# Fitting a minibinder to a Clostridium aspartyl protease

Let's begin with the surface our binder covers on this Clostridium aspartyl protease. Strands present aromatic and aliphatic side chains, and beside them lie a short helical stretch and loops rich in acidic residues.

Here is the target: MNLEYKNGLLFVDMNIGYKGNNVLINNVVVDTGAAHTIINPDSVYELGIKAEADDEFITMYGVGGEHYSYRKNINSVNIGRNCLEDVNIDFGLIDEEGHINGLLVLDVLLKLGVTINLKELKLYSS

And here is our starting minibinder, 66 residues long: MKAEIVKRDGKTYYYLYEDNGNVREVNAYEAFYYIMKSQIEEMALKEEKPEKAKKYLRKLKRAFDQ

The two are predicted to dock like this:
Amino acid sequence: MNLEYKNGLLFVDMNIGYKGNNVLINNVVVDTGAAHTIINPDSVYELGIKAEADDEFITMYGVGGEHYSYRKNINSVNIGRNCLEDVNIDFGLIDEEGHINGLLVLDVLLKLGVTINLKELKLYSS
Amino acid sequence: MKAEIVKRDGKTYYYLYEDNGNVREVNAYEAFYYIMKSQIEEMALKEEKPEKAKKYLRKLKRAFDQ
Repeated sequence: MNLEYKNGLLFVDMNIGYKGNNVLINNVVVDTGAAHTIINPDSVYELGIKAEADDEFITMYGVGGEHYSYRKNINSVNIGRNCLEDVNIDFGLIDEEGHINGLLVLDVLLKLGVTINLKELKLYSS
Repeated sequence: MKAEIVKRDGKTYYYLYEDNGNVREVNAYEAFYYIMKSQIEEMALKEEKPEKAKKYLRKLKRAFDQ
């Protein structure tokens, strides 16, 4: 899986599968410093992933104050050939001028068990 | 309308302060919608960026199917 380095950030493509449908989300930032993997709801609107009354709702505290999201159990997440099933992903509005559609964080990266090679700008399974 | 999240004795409560002065207890779904809406509206006022706020309000409405 190729990574893209632009604007001081490391970007990857992420596939999300939900209830039998899939979407490829580009411009996801690899962010090992964030707390939870979070996706902009617009990137998954066509999958029908939206806030529902039975969802878990999350308040996170960080730089700039409180951040609010809803959590879904996602059928599959793919980063290249690396797949997770039945994974919790947060969804919330991301205010990024660099057209960022999400943050891929350690909660997912550790479960995938991937290697990030910064010299080659690649992400692969060990 | 404004929502409030109140944590008391390890339990979370959600209240909605309506424009007419009424207060009612609501669920997390309704509270989060109005809290996020208020954050966007406050950003628009403080930053004088109404077009950015319109964009985010549209995204919020779609995310909550409003």

The binder's first helix lies across target Phe57 and Tyr68, while its second reaches target Pro41, Asp42 and the loop around Leu93. Every structure and outcome we discuss comes from computation, and none from measurement. Each mutant is built on the best design so far, the incumbent, and compared with it. Edits are always to the binder.

## 1. Lys7 to Arg and Arg62 to Leu

Against the starting design, Lys7 to Arg with Arg62 to Leu is predicted to leave a far poorer binder. In the second helix, Arg62 forms a salt bridge with target Asp42 and rests against target Tyr45. Lys7, in the first strand, only grazes target Tyr61. The mutant cannot be placed reliably, so we cannot divide the blame.

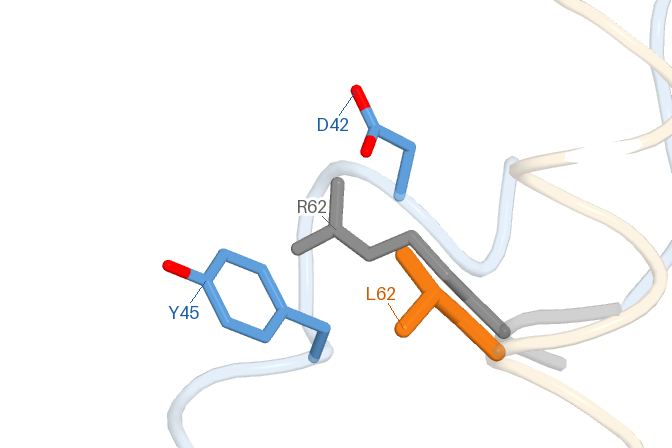
Arg62 to Leu near target Asp42 and Tyr45, with the old side chain gray, the new one orange and target residues blue. In every panel, a dashed line is a polar contact in that particular model; the description keeps to bonds found in a majority of the models.

## 2. Arg62 to Leu

With only Arg62 to Leu in place, predicted binding is weaker than the incumbent's. Leucine still meets target Tyr45 but cannot pair with target Asp42, so the charge probably matters. This milder loss suggests that Arg7 added to the damage in the previous mutant.

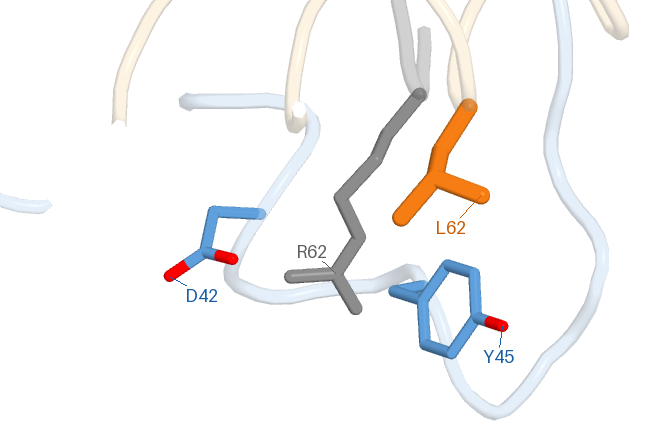
Arg62 to Leu beside target Asp42 and Tyr45.

## 3. Tyr29 to Glu and Phe32 to Ile

Modelled binding strength for Tyr29 to Glu with Phe32 to Ile seems far lower than the incumbent's. Both original rings sit on the first helix, where Tyr29 covers target Ala51, Glu52, Ala53 and Phe57, and Phe32 covers target Phe57, Ile58 and Tyr68. Without them no dependable complex emerges, and either edit could be responsible.

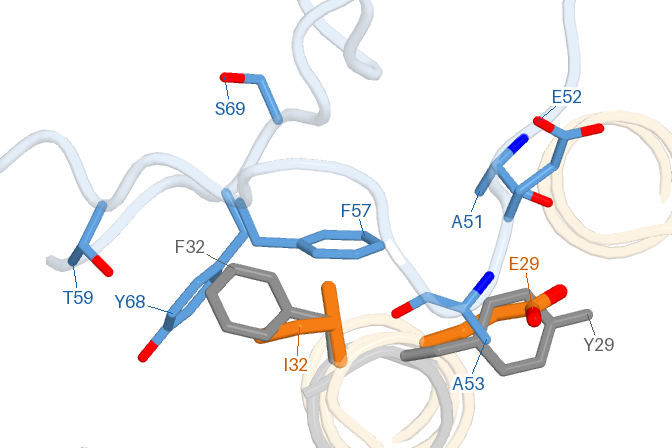
Tyr29 to Glu and Phe32 to Ile near target Glu52, Phe57 and Tyr68.

## 4. Asn27 to Thr

Taken alone, Asn27 to Thr may well bind about as tightly as the incumbent, by prediction. This loop asparagine just brushes target Ala53, and threonine finds no lasting partner. Little seems at stake, and Asn27 stays.

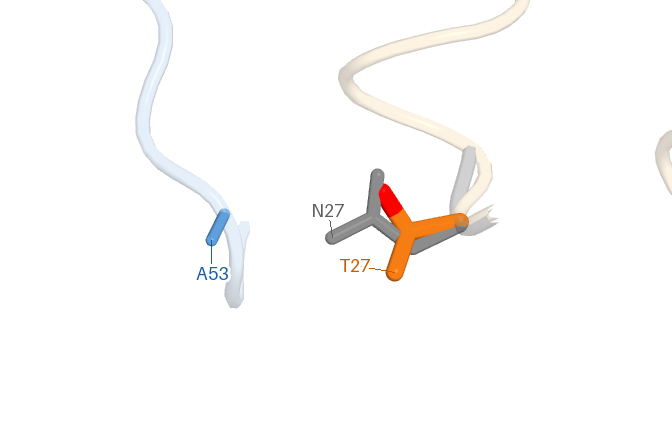
Asn27 to Thr beside target Ala53.

## 5. Phe32 to Leu

Phe32 to Leu behaves in the calculation as a badly compromised binder. It has no trustworthy placement on the target. Leucine is hydrophobic too, so we infer that target Phe57, Ile58 and Tyr68 favor the broad, flat face of a ring.

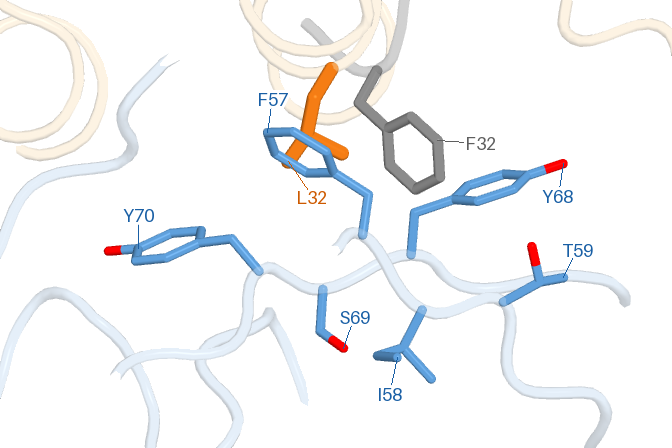
Phe32 to Leu among target Phe57, Ile58 and Tyr68.

## 6. Tyr56 to Leu

Against the incumbent, Tyr56 to Leu is predicted to give a better binder. This second-helix position gives up a hydrogen bond to target Asp95 for a glancing contact with target Leu93, which hardly explains the gain. Perhaps leucine suits the helix better. This mutant becomes the incumbent.

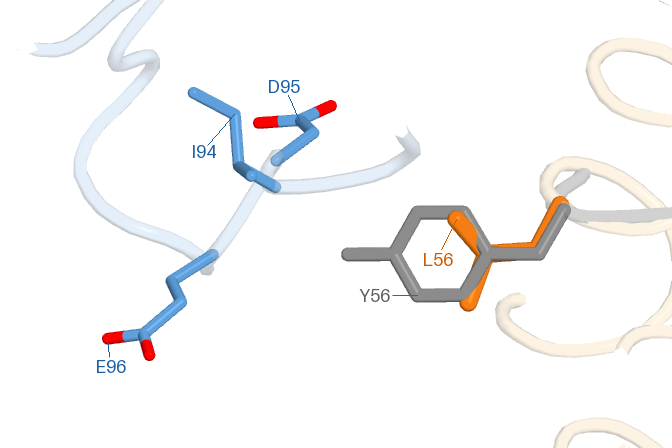
Tyr56 to Leu near target Ile94, Asp95 and Glu96.

## 7. Lys7 to Glu and Lys59 to Ile

With Lys7 to Glu and Lys59 to Ile in place, computed binding is stronger than the incumbent's. Position 59, in the second helix, trades a salt bridge with target Asp42 for packing across target Pro41, Asp42 and Leu93. Binder Ile40, Lys52 and Lys55 also settle against target Leu93, Glu97 and Glu96, respectively.

Glu7 makes no consistent target contact, so hydrophobic packing by Ile59 is the likelier explanation, though neither edit is tested alone. Both carry forward.

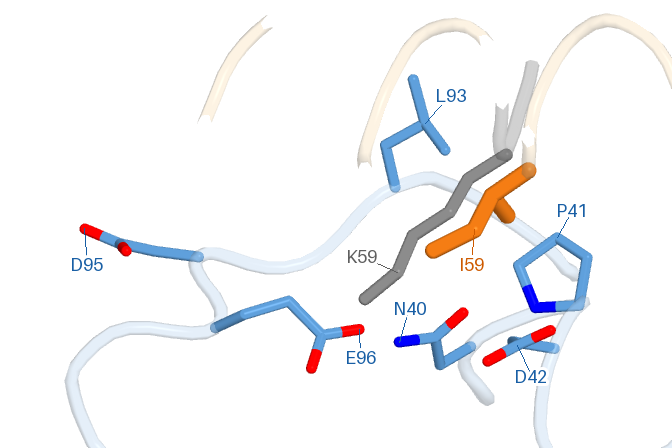
Lys59 to Ile among target Pro41, Asp42 and Leu93.

## 8. Tyr29 to Val and Met36 to Trp

Predicted affinity for Tyr29 to Val with Met36 to Trp seems much lower than the new incumbent's. Valine no longer reaches target Ala51 or Phe57. Further along the first helix, tryptophan keeps methionine's partners, target Tyr68 and Leu93, and adds their neighbors Ser69, Tyr70 and Gly92. Yet binder Gln39 loses its hydrogen bond to the target's Glu66 backbone. The missing ring, the added bulk or both may unseat the helix.

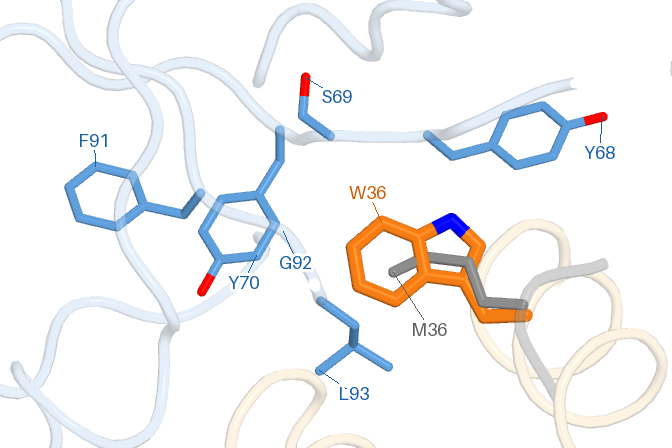
Met36 to Trp near target Tyr68, Tyr70 and Leu93.

## 9. Phe32 to Ile and Leu56 to His

Taken together, Phe32 to Ile and Leu56 to His are expected to bind less tightly than the incumbent. Isoleucine holds target Phe57 and Tyr68 but loses target Ile58. Histidine merely skims the target's Leu93 loop, and binder Lys55 parts from target Glu96. This fits a preference for Phe32, although the two effects are entangled.

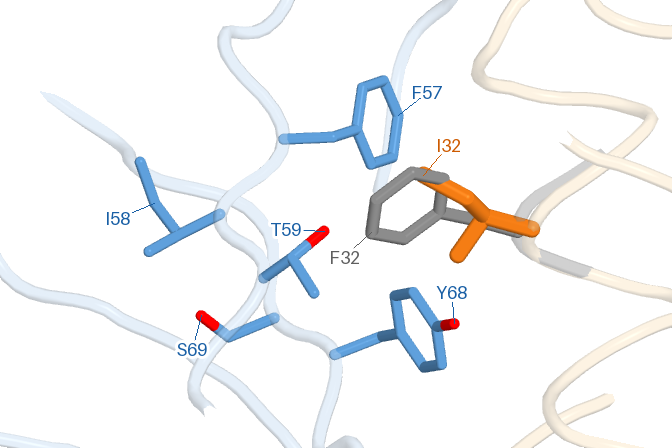
Phe32 to Ile beside target Phe57, Ile58 and Tyr68.

## 10. Ala63 to Tyr

Ala63 to Tyr behaves as a weaker binder in the model. Near the end of the second helix, alanine tucks against target Pro41 and Tyr70, with a hydrogen bond from its backbone to that of target Ala51. Tyrosine adds hydrogen bonds to target Pro41 and Asp42, but leaves target Tyr70, while binder Arg62 comes off target Tyr45. Apparently the new bonds do not repay the disturbed fit.

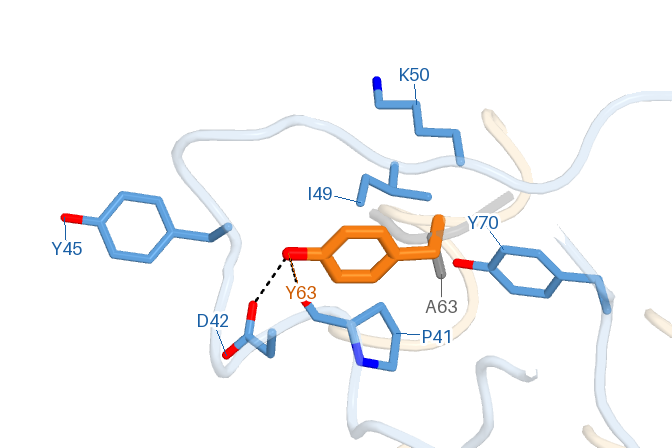
Ala63 to Tyr near target Pro41, Asp42 and Tyr70.

## 11. Arg62 to Lys and Ala63 to Met

Against the incumbent, Arg62 to Lys with Ala63 to Met is predicted to leave a much poorer binder. Lysine keeps the salt bridge to target Asp42 but loses target Tyr45. Methionine extends to target Leu93, while binder Phe64 separates from target Tyr70. Keeping the charge is not enough in this pairing.

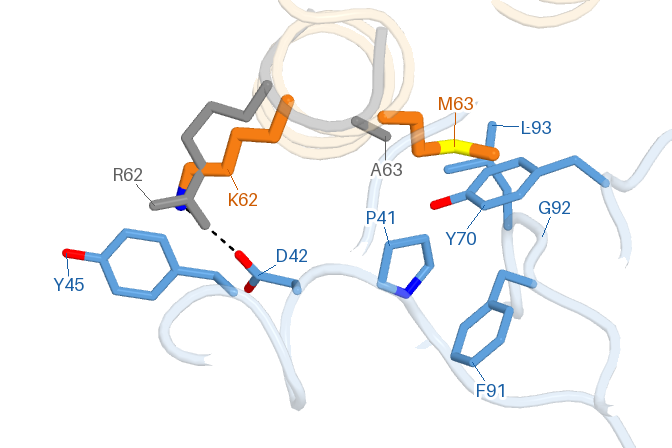
Arg62 to Lys and Ala63 to Met near target Asp42, Tyr45 and Tyr70.

## 12. Ile40 to Leu and Ala63 to Leu

With Ile40 to Leu and Ala63 to Leu in place, modelled binding is far weaker than the incumbent's. Position 40, in the first helix, still meets target Leu93. Leu63, however, loses target Tyr70, and binder Ile59 loses target Leu93. We may suspect position 63, but this pair cannot establish it.

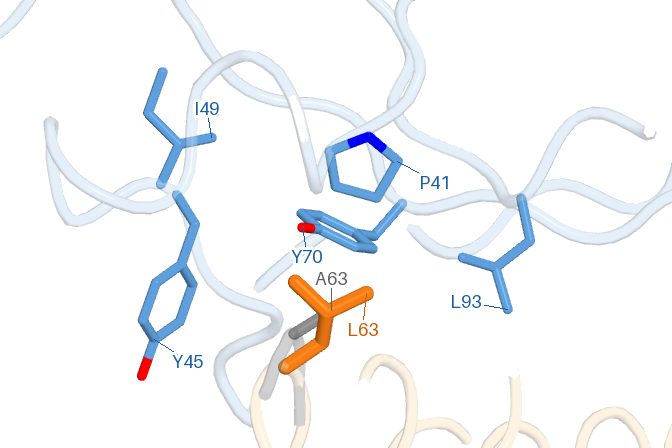
Ala63 to Leu among target Pro41, Tyr70 and Leu93.

## 13. Ala63 to Val

Computed binding strength for Ala63 to Val seems far below the incumbent's. Valine retains alanine's contacts, yet binder Ile59 again leaves target Leu93, and binder Lys55 switches from target Glu96 to target Asp42. Plausibly, anything bigger than alanine shifts the helix. Shape probably matters too, since the larger tyrosine costs less.

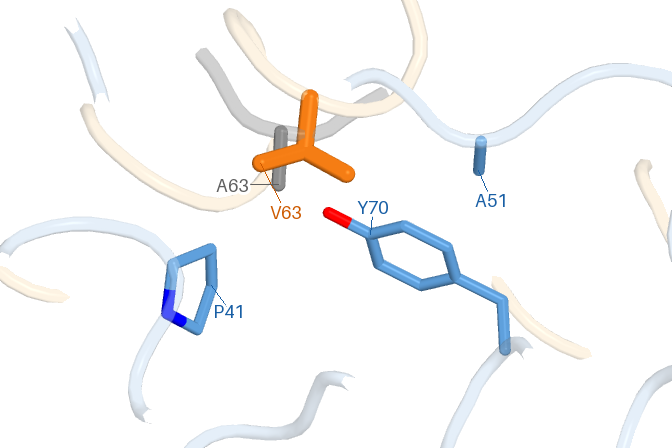
Ala63 to Val beside target Pro41, Ala51 and Tyr70.

## 14. Arg62 to Tyr

Taken alone, Arg62 to Tyr may well bind much less tightly than the incumbent, according to the prediction. The ring lies against target Asp42 and Tyr45 without a salt bridge, although binder Arg58 supplies one to that aspartate. Over on the first helix, Met36 loses target Tyr68 and Leu93, and Gln39 loses its bond to target Glu66. The disturbance appears to spread across the interface.

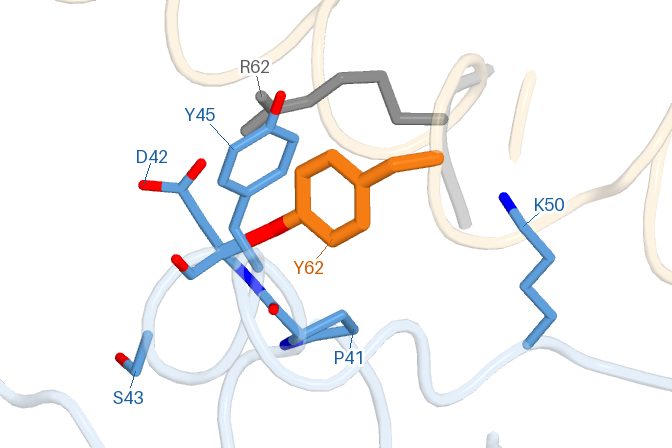
Arg62 to Tyr near target Asp42, Tyr45 and Lys50.

## 15. Leu60 to Glu

Leu60 to Glu is modelled as a severely compromised binder. In the incumbent, this second-helix leucine makes only light contact with target Leu93, yet the mutant finds no convincing position. A charge in these hydrophobic surroundings may upset the interface or the binder's own fold.

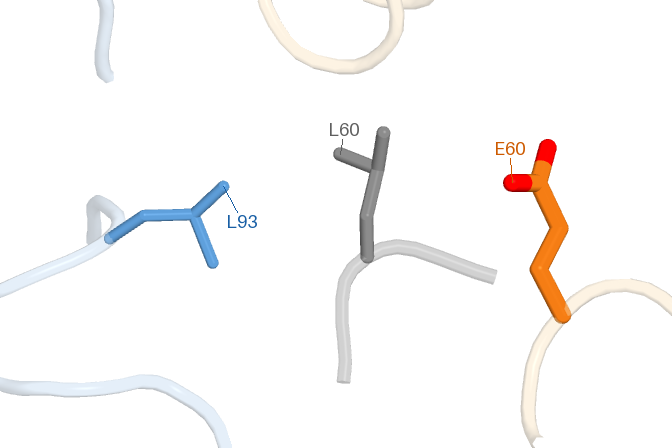
Leu60 to Glu near target Leu93, with the mutant laid onto the earlier design's pose.

## 16. Ile5 to Arg

Against the incumbent, Ile5 to Arg is predicted to leave binding essentially unchanged. This first-strand position exchanges packing against target Tyr68 for hydrogen bonds to target Thr59 and Tyr61. The trade looks even, and Ile5 stays.

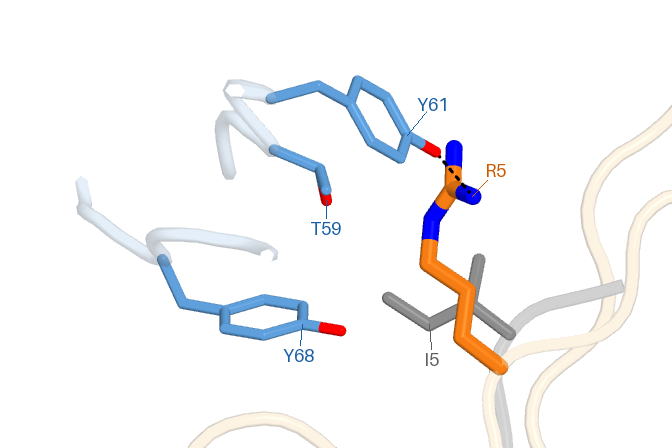
Ile5 to Arg among target Thr59, Tyr61 and Tyr68.

## 17. Lys52 to Asn and Ile59 to Leu

With Lys52 to Asn and Ile59 to Leu in place, expected binding is much weaker than the incumbent's. On the second helix, asparagine replaces salt bridges to target Asp95 and Glu97 with a hydrogen bond to the latter. Leucine keeps target Asp42 but misses target Pro41 and Leu93. Lost charge and altered branching could each contribute.

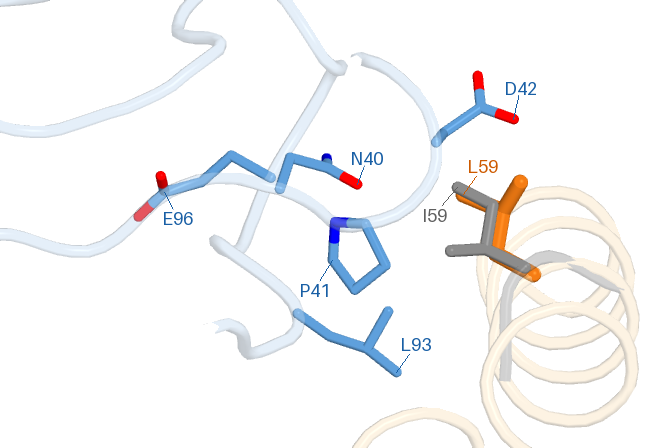
Ile59 to Leu near target Pro41, Asp42 and Leu93.

## 18. Lys49 to Asn and Lys55 to Arg

Predicted binding strength for Lys49 to Asn with Lys55 to Arg seems level with the incumbent's. Loop position 49 loses its salt bridge to target Glu97, while Arg55 preserves the one to target Glu96. The loop's bridge may be dispensable, unless the edits offset each other. Neither is kept.

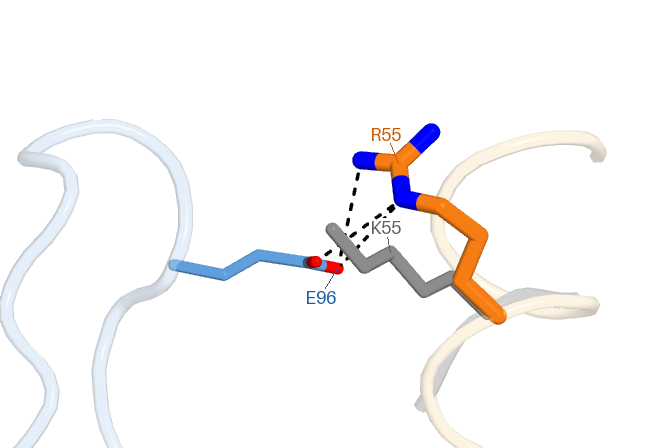
Lys55 to Arg beside target Glu96.

## What this target wants

The best design overall carries Lys7 to Glu, Tyr56 to Leu and Lys59 to Ile. It is predicted to bind better than the start, with a confidently modelled interface.

Here is its sequence: MKAEIVERDGKTYYYLYEDNGNVREVNAYEAFYYIMKSQIEEMALKEEKPEKAKKLLRILKRAFDQ

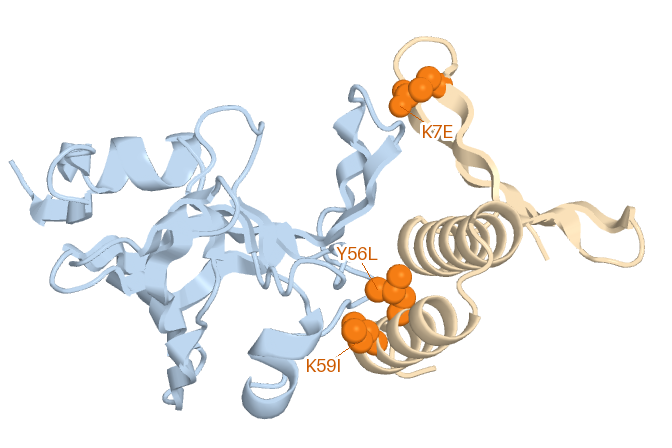
The whole final complex, with the target pale blue, the binder pale orange and side chains that differ from the start as orange spheres.

So what do the predictions favor? On the binder's first helix, they favor aromatic rings over target Phe57 and its neighbors, clearly at Phe32 and more tentatively at Tyr29, which changes only alongside other edits. Binder Met36 and Gln39 continue that face across target Tyr68.

On the second helix, they favor leucine over tyrosine at 56 and, on paired evidence, isoleucine at 59, spanning target Pro41 and Leu93. Position 62 does best with arginine, which engages both target Asp42 and Tyr45, and position 63 with a small alanine. Positive side chains at binder positions 52 and 55 complement the target's acidic loop, though their separate worth is untested.

The predictions discourage removing the ring at binder position 32, putting a negative charge at 60, dropping the positive charge at 62 or enlarging 63, even when the replacement offers new contacts.